The starting design was an antibody Fv bound, in the model, across helices, strands and loops of a MoaD/ThiS family protein from Thermaerobacter. All structures and effects described here were computed, not measured.

Target: MQFRVRLGPDLARAAGVPVAVVEAPIETTVEQILLRLGEDYPALREALSTALLVAGGRVLGRREVVPAGVDLALLQPMAGGQGGG

Starting design: VH: DVQLQESGPSLVKPSQTLSLTCSVTGDSLTANIWSWIRKFPGNRLEYMGFVTVRGGTDYNPSLKSRISITRDTSKNQYYLDLNSVTTEDTATYYCANTNSGYWGQGTLVTVSA VL: DIVLTQSPATLSVTPGNSVSLSCRASQSVDEFLHWYQQKSHESPRLLIKYTDELESGIPSRFSGSGSGTDFTLSINSVETEDFGMYFCQQSDSLPLTFGGGTKLEIK

The two are predicted to dock like this:
């Protein structure tokens, strides 16, 4: 299935798009989504080591299965320091 | 420096598939997405979609299921297929990496009986 | 879709004078607003990215400002090579969208 992940400001700048698209199986973990994002968006690789995947306003654990059908966001703890927006 | 060049037919008949190739030369570590954008008569620009380095895609909903963007990494090329064209698809077609500001020269495609 | 409305549609200016071009978004695009120049029979040329970041190789007489929904491209002391079309483009949301353009022409 296709996961669509809204990128925080610094990640969006690095990737060149506001939303990253990644194909992964249903019941994919956060760790696996981050790995696939780095394969699909090489410019994000460095930032992904500290990135947080958020669903429904909650940060998901690395081994947690990513829920289908919910809004996903990828944030960076240090990337938001100048975001203001 | 990255350079992009469009190639393909300049005339396509209605109901056929418009197929274009973008040839990419050079390398850019900041280039993650490769887009197709078209400019209609009257200067209206429309984002069509993109393909990522490893084949992820996004398509403008206005094109519904008519559009396909693919990539051949061994040739450093990516492709546009637009199905079931009408005269309203007459436009100049650009391949581009908009984040890095690299655009091809554009190719005019006329859809006419 | 985010609609970008550019005004004026045409702007006539005598070389040496300064101008401002407006782009208004139908909803906030934060800082994700970019400016292109396109001359006849040429490809679009990126001038300004992310509201106010001047692209390498672009003359310093070009500048960008604004935030959220209201953005401005300023050209100080317009030169003859500056005449052409100017488009804004947003990258806050998919699909990416472009403004309708402002034609800058000699007065």
């Amino acid at each position: 299935m296709q996961f669509r992940v809204r990128l925080g400001p610094d990640l969006a700048r690095a990737a060149g798009v506001p939303v990253a698209v990644v194909e992964a199986p249903i019941e994919t973990t956060v760790e696996q989504i981050l790995l696939r994002l780095g394969e699909d968006y090489p410019a994000l690789r460095e930032a992904l080591s500290t990135a947080l995947l958020v669903a429904g306003g909650r940060v998901l654990g690395r081994r947690e299965v990513v829920p289908a059908g919910v809004d996903l966001a990828l944030l960076q703890p240090m990337a938001g320091g100048q975001g203001g927006g | 420096d990255v350079q992009l060049q469009e190639s393909g037919p300049s005339l396509v008949k209605p109901s056929q598939t418009l197929s274009l190739t973008c040839s990419v030369t050079g390398d850019s570590l900041t280039a993650n997405i490769w887009s197709w954008i078209r400019k209609f008569p009257g200067n209206r620009l429309e984002y069509m979609g993109f393909v990522t380095v490893r084949g992820g895609t996004d398509y403008n909903p206005s094109l519904k299921s008519r559009i396909s963007i693919t990539r051949d990494t061994s040739k450093n090329q990516y492709y546009l297929d637009l199905n079931s064209v009408t005269t309203e698809d007459t436009a100049t077609y650009y391949c581009a990496n908009t984040n890095s500001g690299y655009w091809g020269q554009g190719t005019l495609v006329t859809v006419s009986a | 879709d985010i609609v970008l409305t550019q005004s004026p549609a045409t702007l006539s200016v005598t070389p040496g004078n300064s101008v401002s071009l407006s782009c208004r978004a139908s909803q906030s695009v934060d800082e994700f607003l970019h400016w292109y120049q396109q001359k006849s029979h040429e490809s679009p040329r990126l001038l300004i990215k992310y509201t106010d970041e001047l692209e390498s190789g672009i003359p310093s007489r070009f500048s960008g400002s604004g935030s959220g929904t209201d953005f401005t491209l300023s050209i100080n002391s317009v030169e003859t090579e500056d005449f052409g079309m100017y488009f804004c483009q947003q990258s806050d949301s998919l699909p990416l969208t472009f403004g309708g353009g402002t034609k800058l022409e000699i007065k």

Numbering runs sequentially along each chain. Binder residues are marked heavy or light, and the rest belong to the target. Heavy I33 and F50 covered target V17, while heavy T52, V53 and R54 lay along target E39 to P42. Light F32 rested on target P9 and A12, and light L94 on target P18 and V19. Salt bridges joined heavy D58 to target R4, light D92 to target R6, and light E31 and E53 to target R13.

With light D92->N/light S93->E, computed binding went up, and this mutant became the reference. Light 92, in CDR-L3, gave up its salt bridge and only grazed target R6 and P18, while light 93 brushed P18 both before and after. The contacts do not explain the gain, but the salt bridge was evidently dispensable here.

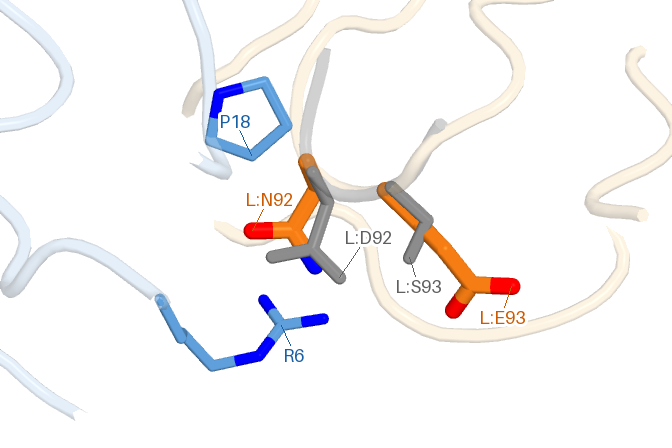
Light D92->N/light S93->E near target R6 and P18, with old side chains gray, new ones orange and target residues blue. Only one of the repeated predictions is pictured each time, with dashes for its possible hydrogen bonds; the text counts only contacts that most of the models share.

Heavy F50->I/light N92->E sent computed binding sharply down. The heavy F50 ring in CDR-H2 had rested against target V21, whereas isoleucine hardly reached V21 or Y41. Light E92 formed no salt bridge with target R6. Poorer coverage of a hydrophobic patch is a plausible cause, though the two changes were not separated.

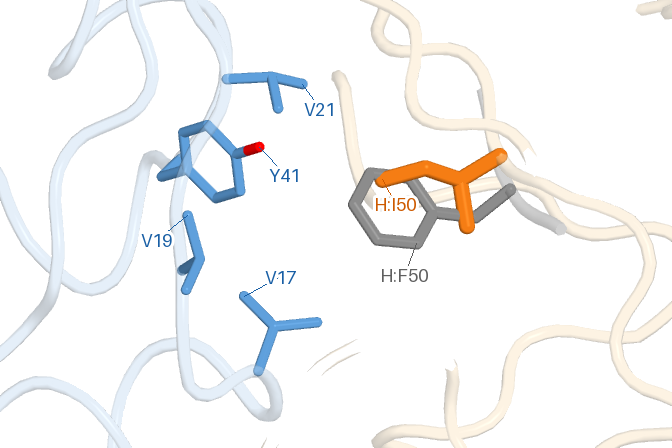
Heavy F50->I beside target V17, V19, V21 and Y41.

For heavy N32->D/heavy G56->I/light E93->D, computed binding also went far down. Heavy 32 lost its faint contact with target A15 and D40, and an aspartate there may have been repelled by D40. Heavy I56 settled against target V21, E23 and D40, and light D93 paired with target R6. However, heavy F50 lost its packing on target V21 and heavy R54 its backbone hydrogen bond to target D40, so new contacts came at the expense of existing ones.

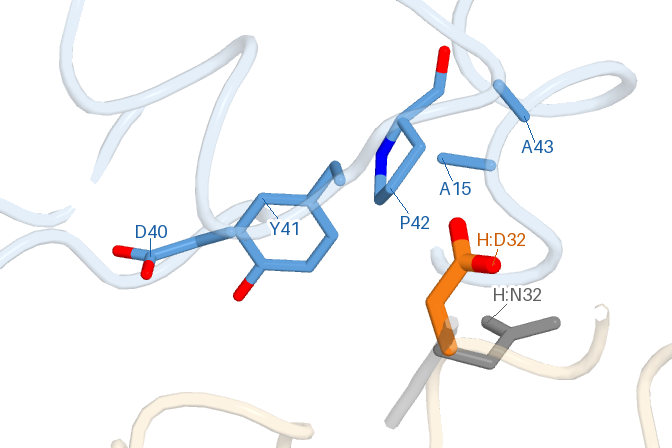
Heavy N32->D with target A15 and D40 through A43.

Heavy R54->K/light S91->P brought computed binding down. Lysine kept the packing on target E39 and D40 and the backbone hydrogen bond to D40, but not the salt bridge to E39. Arginine's longer reach and broad charged tip may suit this acidic helix better. Light 91 only skimmed target P18 either way, though proline could have strained CDR-L3.

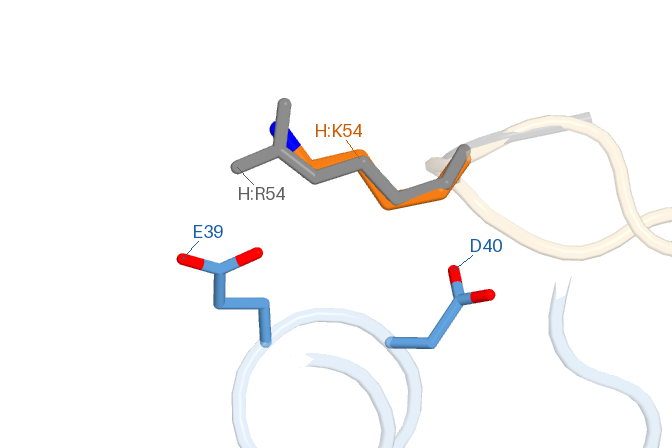
Heavy R54->K next to target E39 and D40.

Computed binding went down steeply with heavy A31->I/heavy F50->A/heavy V53->Y. The complex could not be modelled reliably, so the new contacts are unknown. Alanine removed the ring that had covered target V21. Heavy 53, at the edge of target E39 and D40, and heavy 31, which had no stable contact, both grew bulkier. A cavity, crowding or both could be responsible.

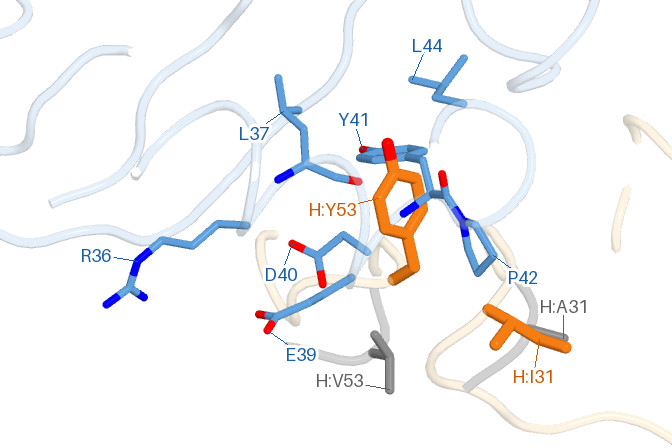
Heavy V53->Y/heavy A31->I laid onto the reference pose, near target R36, L37, E39 through P42, and L44.

Light Y50->F/light L94->K took computed binding far down and also left the binding mode uncertain. Light Y50 had leaned on target R13 and hydrogen bonded to its backbone, and phenylalanine lacks the hydroxyl for that. Lysine put a charge where light L94 had covered the nonpolar target P18 and V19. Either could have been costly.

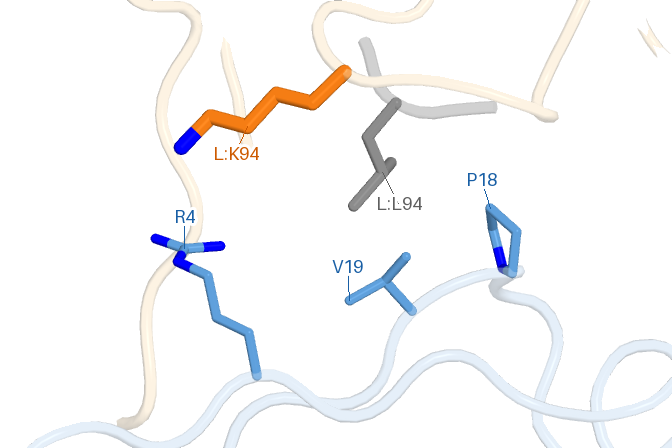
Light L94->K beside target R4, P18 and V19.

After heavy I33->T/heavy F50->E, computed binding went down a long way, with no trustworthy placement of the antibody. Heavy I33 had lain against target V17 and Y41, and heavy F50 against target V21. Offering this greasy surface a small polar residue and an acid probably sacrificed packing and made it harder to shed water.

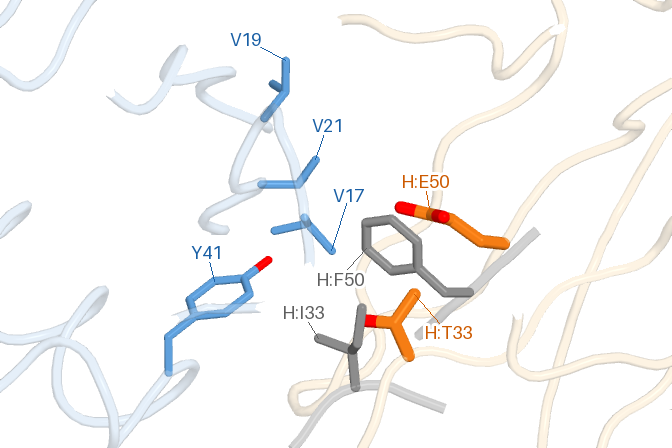
Heavy F50->E/heavy I33->T with target V17, V19, V21 and Y41.

The single change light L94->I drove computed binding far down. Isoleucine still sat on target P18 and V19, but contacts moved elsewhere: heavy I33 came off target V17, while heavy N32 picked up target A43 and heavy D58 picked up target V21. Isoleucine branches closer to the backbone than leucine, which may have shifted the whole Fv. Being hydrophobic was not enough at this position.

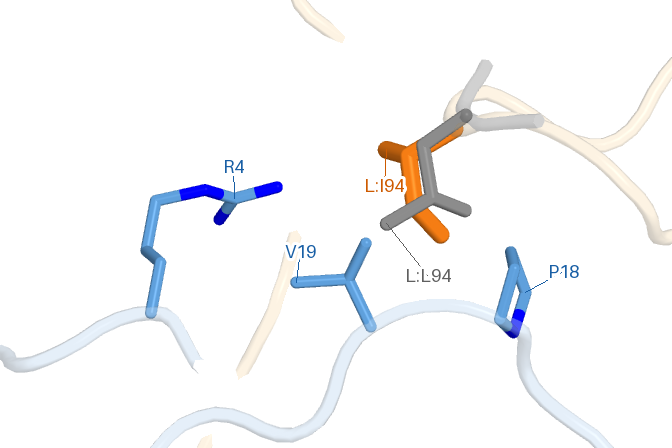
Light L94->I beside target R4, P18 and V19.

Heavy T57->N/heavy D58->E/light L96->F made computed binding go down markedly. Heavy 57 lost its backbone hydrogen bond to target Q2, though heavy E58 kept the salt bridge to target R4. Light 96 went from skimming target P18 to pressing on V17 and P18, while light F32 lost target P9. The longer acid or the new ring may have nudged the partners out of register.

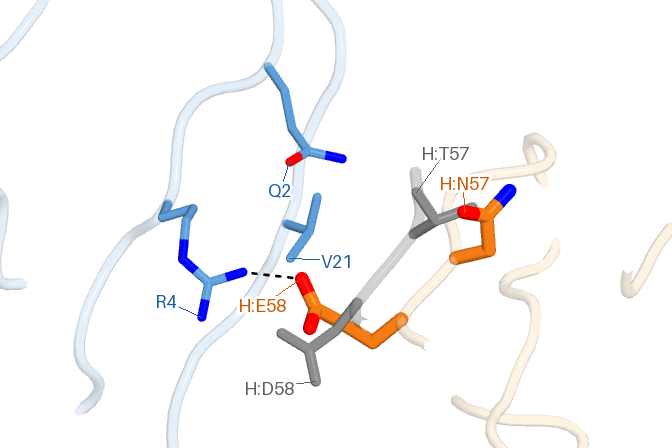
Heavy D58->E/heavy T57->N near target Q2, R4 and V21.

With heavy G56->V/heavy N99->K/light T51->A, computed binding went up, and these changes joined the reference. Valine packed against target strand residues V21, V22 and E23, where glycine had made only glancing contact. Heavy K99 in CDR-H3 stayed on target G16 and added a hydrogen bond to the backbone of target A14, near a helix end where exposed carbonyls can welcome a positive charge. Heavy R54 also gained a salt bridge to target D40, and light N92 a hydrogen bond to target R6. Light 51 had no lasting contact before or after. The heavy changes look the likelier contributors, but neither was tested alone.

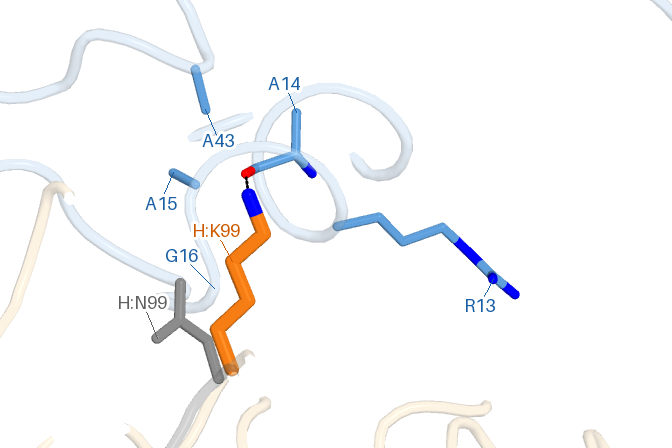
Heavy N99->K with target R13 through G16, and A43.

Heavy R54->D/light E53->Y pushed computed binding far down and gave no dependable complex. Heavy R54 had paired with target E39 and D40, despite lying close to the positive target R36, so aspartate presumably turned attraction into repulsion. Tyrosine also removed the charge that let light E53 pair with target R13.

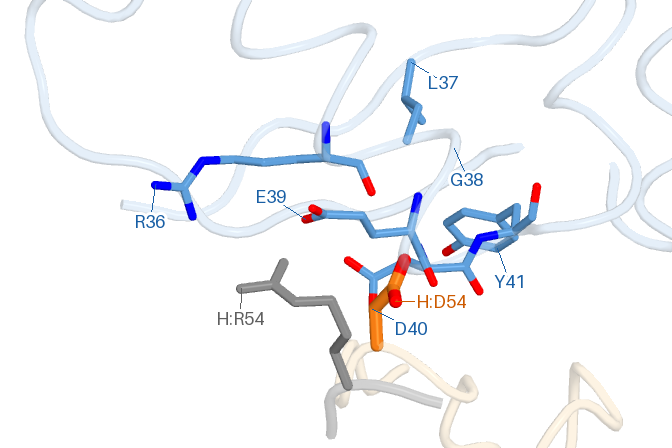
Heavy R54->D laid onto the reference pose, alongside target R36 through Y41.

Computed binding went well down for heavy V56->Y/light E53->W, whose position on the target was likewise unresolved. Tyrosine may have been too large for the space valine filled against target V21, V22 and E23. Tryptophan could not replace the salt bridge to target R13, which might explain the drop by itself.

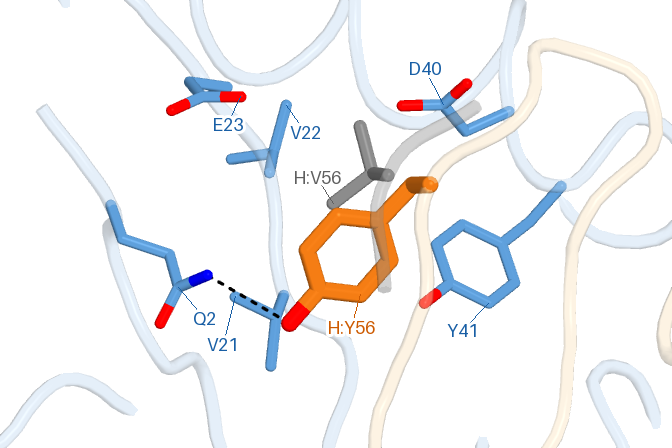
Heavy V56->Y with target Q2, V21, V22, E23, D40 and Y41.

Heavy A31->S moved computed binding up and became part of the reference. This CDR-H1 position went from no stable contact to merely brushing target P42. More happened nearby, as heavy F50 gained packing on target Y41 and heavy V53 formed a backbone-to-backbone hydrogen bond with target D40. The small polar side chain probably acted indirectly, helping the neighboring loop settle.

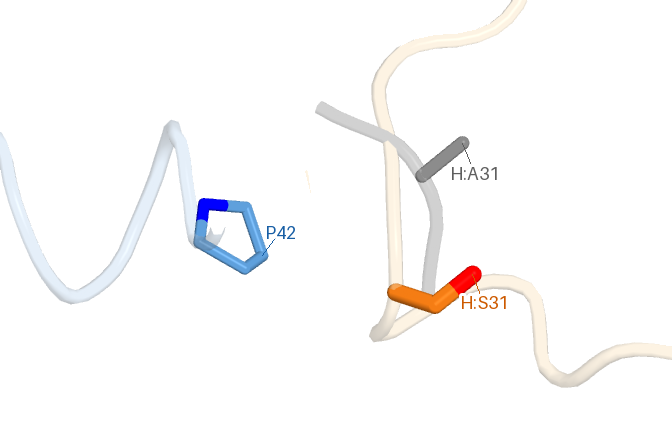
Heavy A31->S near target P42.

With heavy I33->P/heavy V53->A, computed binding went down. Proline kept target V17 but lost Y41, and heavy A53 retained neither the hydrogen bond to target D40 nor the packing on D40 and P42. Heavy F50 also let go of target V21 and Y41, and heavy T52 lost its hydrogen bond to target D40. These side chains appeared to support one another.

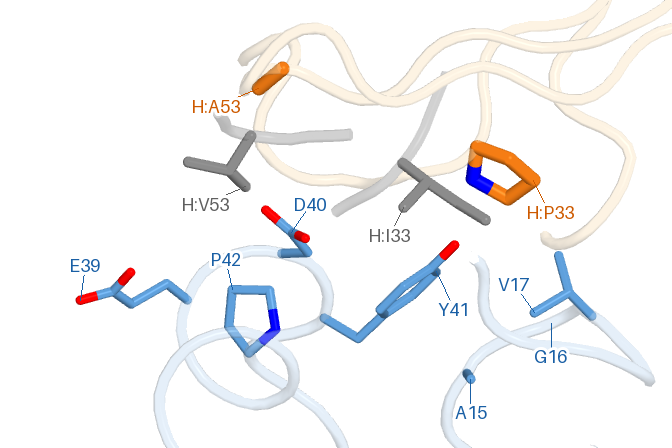
Heavy I33->P/heavy V53->A with target A15 through V17 and E39 through P42.

Heavy I33->P alone also sent computed binding down. Proline again reached target V17 but not Y41, heavy F50 lost target V21 and Y41, and heavy V53 lost its backbone bond to target D40. A new hydrogen bond from heavy N32 to the target D40 backbone did not compensate. Proline was thus enough to disturb the cluster, perhaps through its shorter reach or rigid backbone.

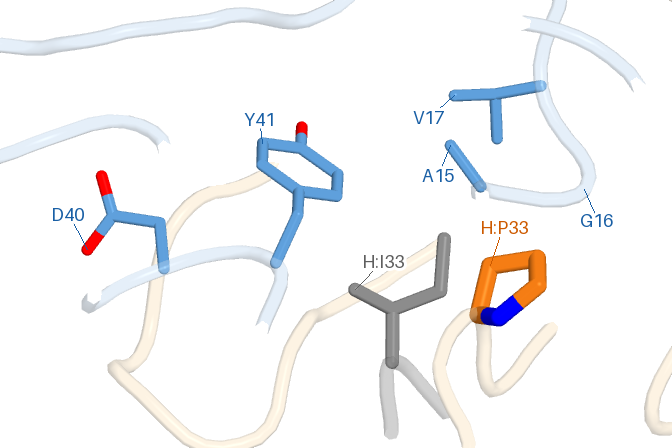
Heavy I33->P near target A15, G16, V17, D40 and Y41.

Heavy R54->K/light F32->L/light E53->W took computed binding down severely. Heavy K54 again missed the salt bridge to target E39, and light L32 no longer held target P9 and A12. Light W53 traded the salt bridge with target R13 for contact with target G83 to G85, a glycine tail that is probably too mobile to be a good anchor. Heavy F50 also lost target Y41, and heavy V53 its bond to target D40. No one change can be blamed.

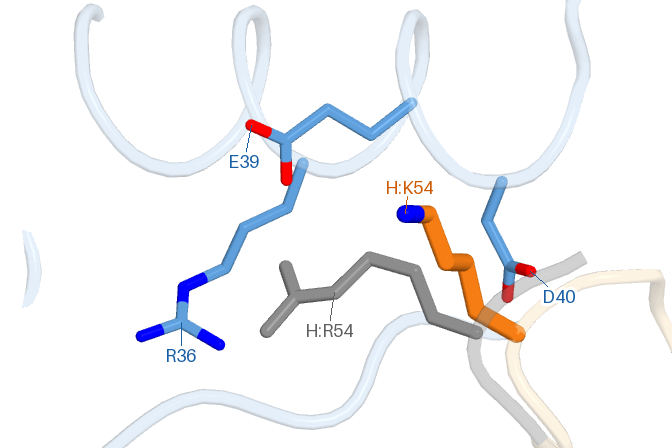
Heavy R54->K with target R36, E39 and D40.

The best design overall was the heavy A31->S mutant, carrying heavy A31->S/heavy G56->V/heavy N99->K/light T51->A/light D92->N/light S93->E relative to the start. Its computed binding was far above that of the starting design, and its interface was predicted with confidence.

Final design: VH: DVQLQESGPSLVKPSQTLSLTCSVTGDSLTSNIWSWIRKFPGNRLEYMGFVTVRGVTDYNPSLKSRISITRDTSKNQYYLDLNSVTTEDTATYYCANTKSGYWGQGTLVTVSA VL: DIVLTQSPATLSVTPGNSVSLSCRASQSVDEFLHWYQQKSHESPRLLIKYADELESGIPSRFSGSGSGTDFTLSINSVETEDFGMYFCQQSNELPLTFGGGTKLEIK

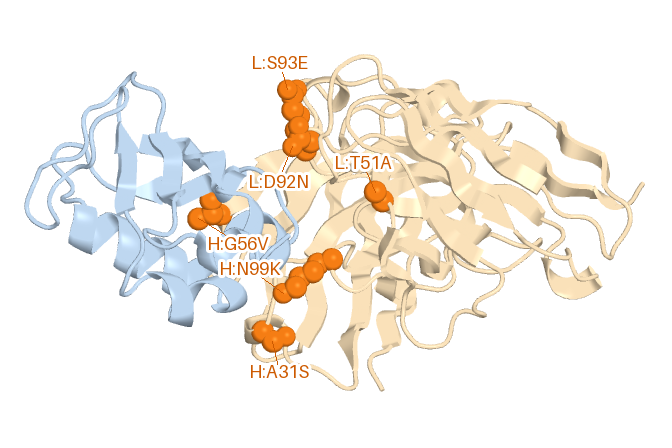
The whole final complex, with the target pale blue, the binder pale orange and side chains that differ from the start as orange spheres.

For this target, the predictions favor a closely fitted hydrophobic center: isoleucine at heavy 33 and phenylalanine at heavy 50 over target V17, V21 and Y41, and leucine at light 94 on target P18 and V19. Around it they favor compact valines at heavy 53 and 56, a small serine at heavy 31, and aromatic rings at light 32 and 50 against target P9, A12 and R13.

The preferred polar partners were heavy R54 for the acidic target E39 and D40, heavy D58 for target R4, light E53 for target R13 and heavy K99 for the target A14 backbone. Heavy T52 and T57 added hydrogen bonds to target D40 and Q2, and a neutral light N92 sufficed at target R6.

The predictions argue most directly against proline at heavy 33 and isoleucine at light 94. From combined changes, they also discourage shrinking or charging the hydrophobic center, replacing heavy R54, and putting large aromatics at heavy 53, heavy 56 or light 53.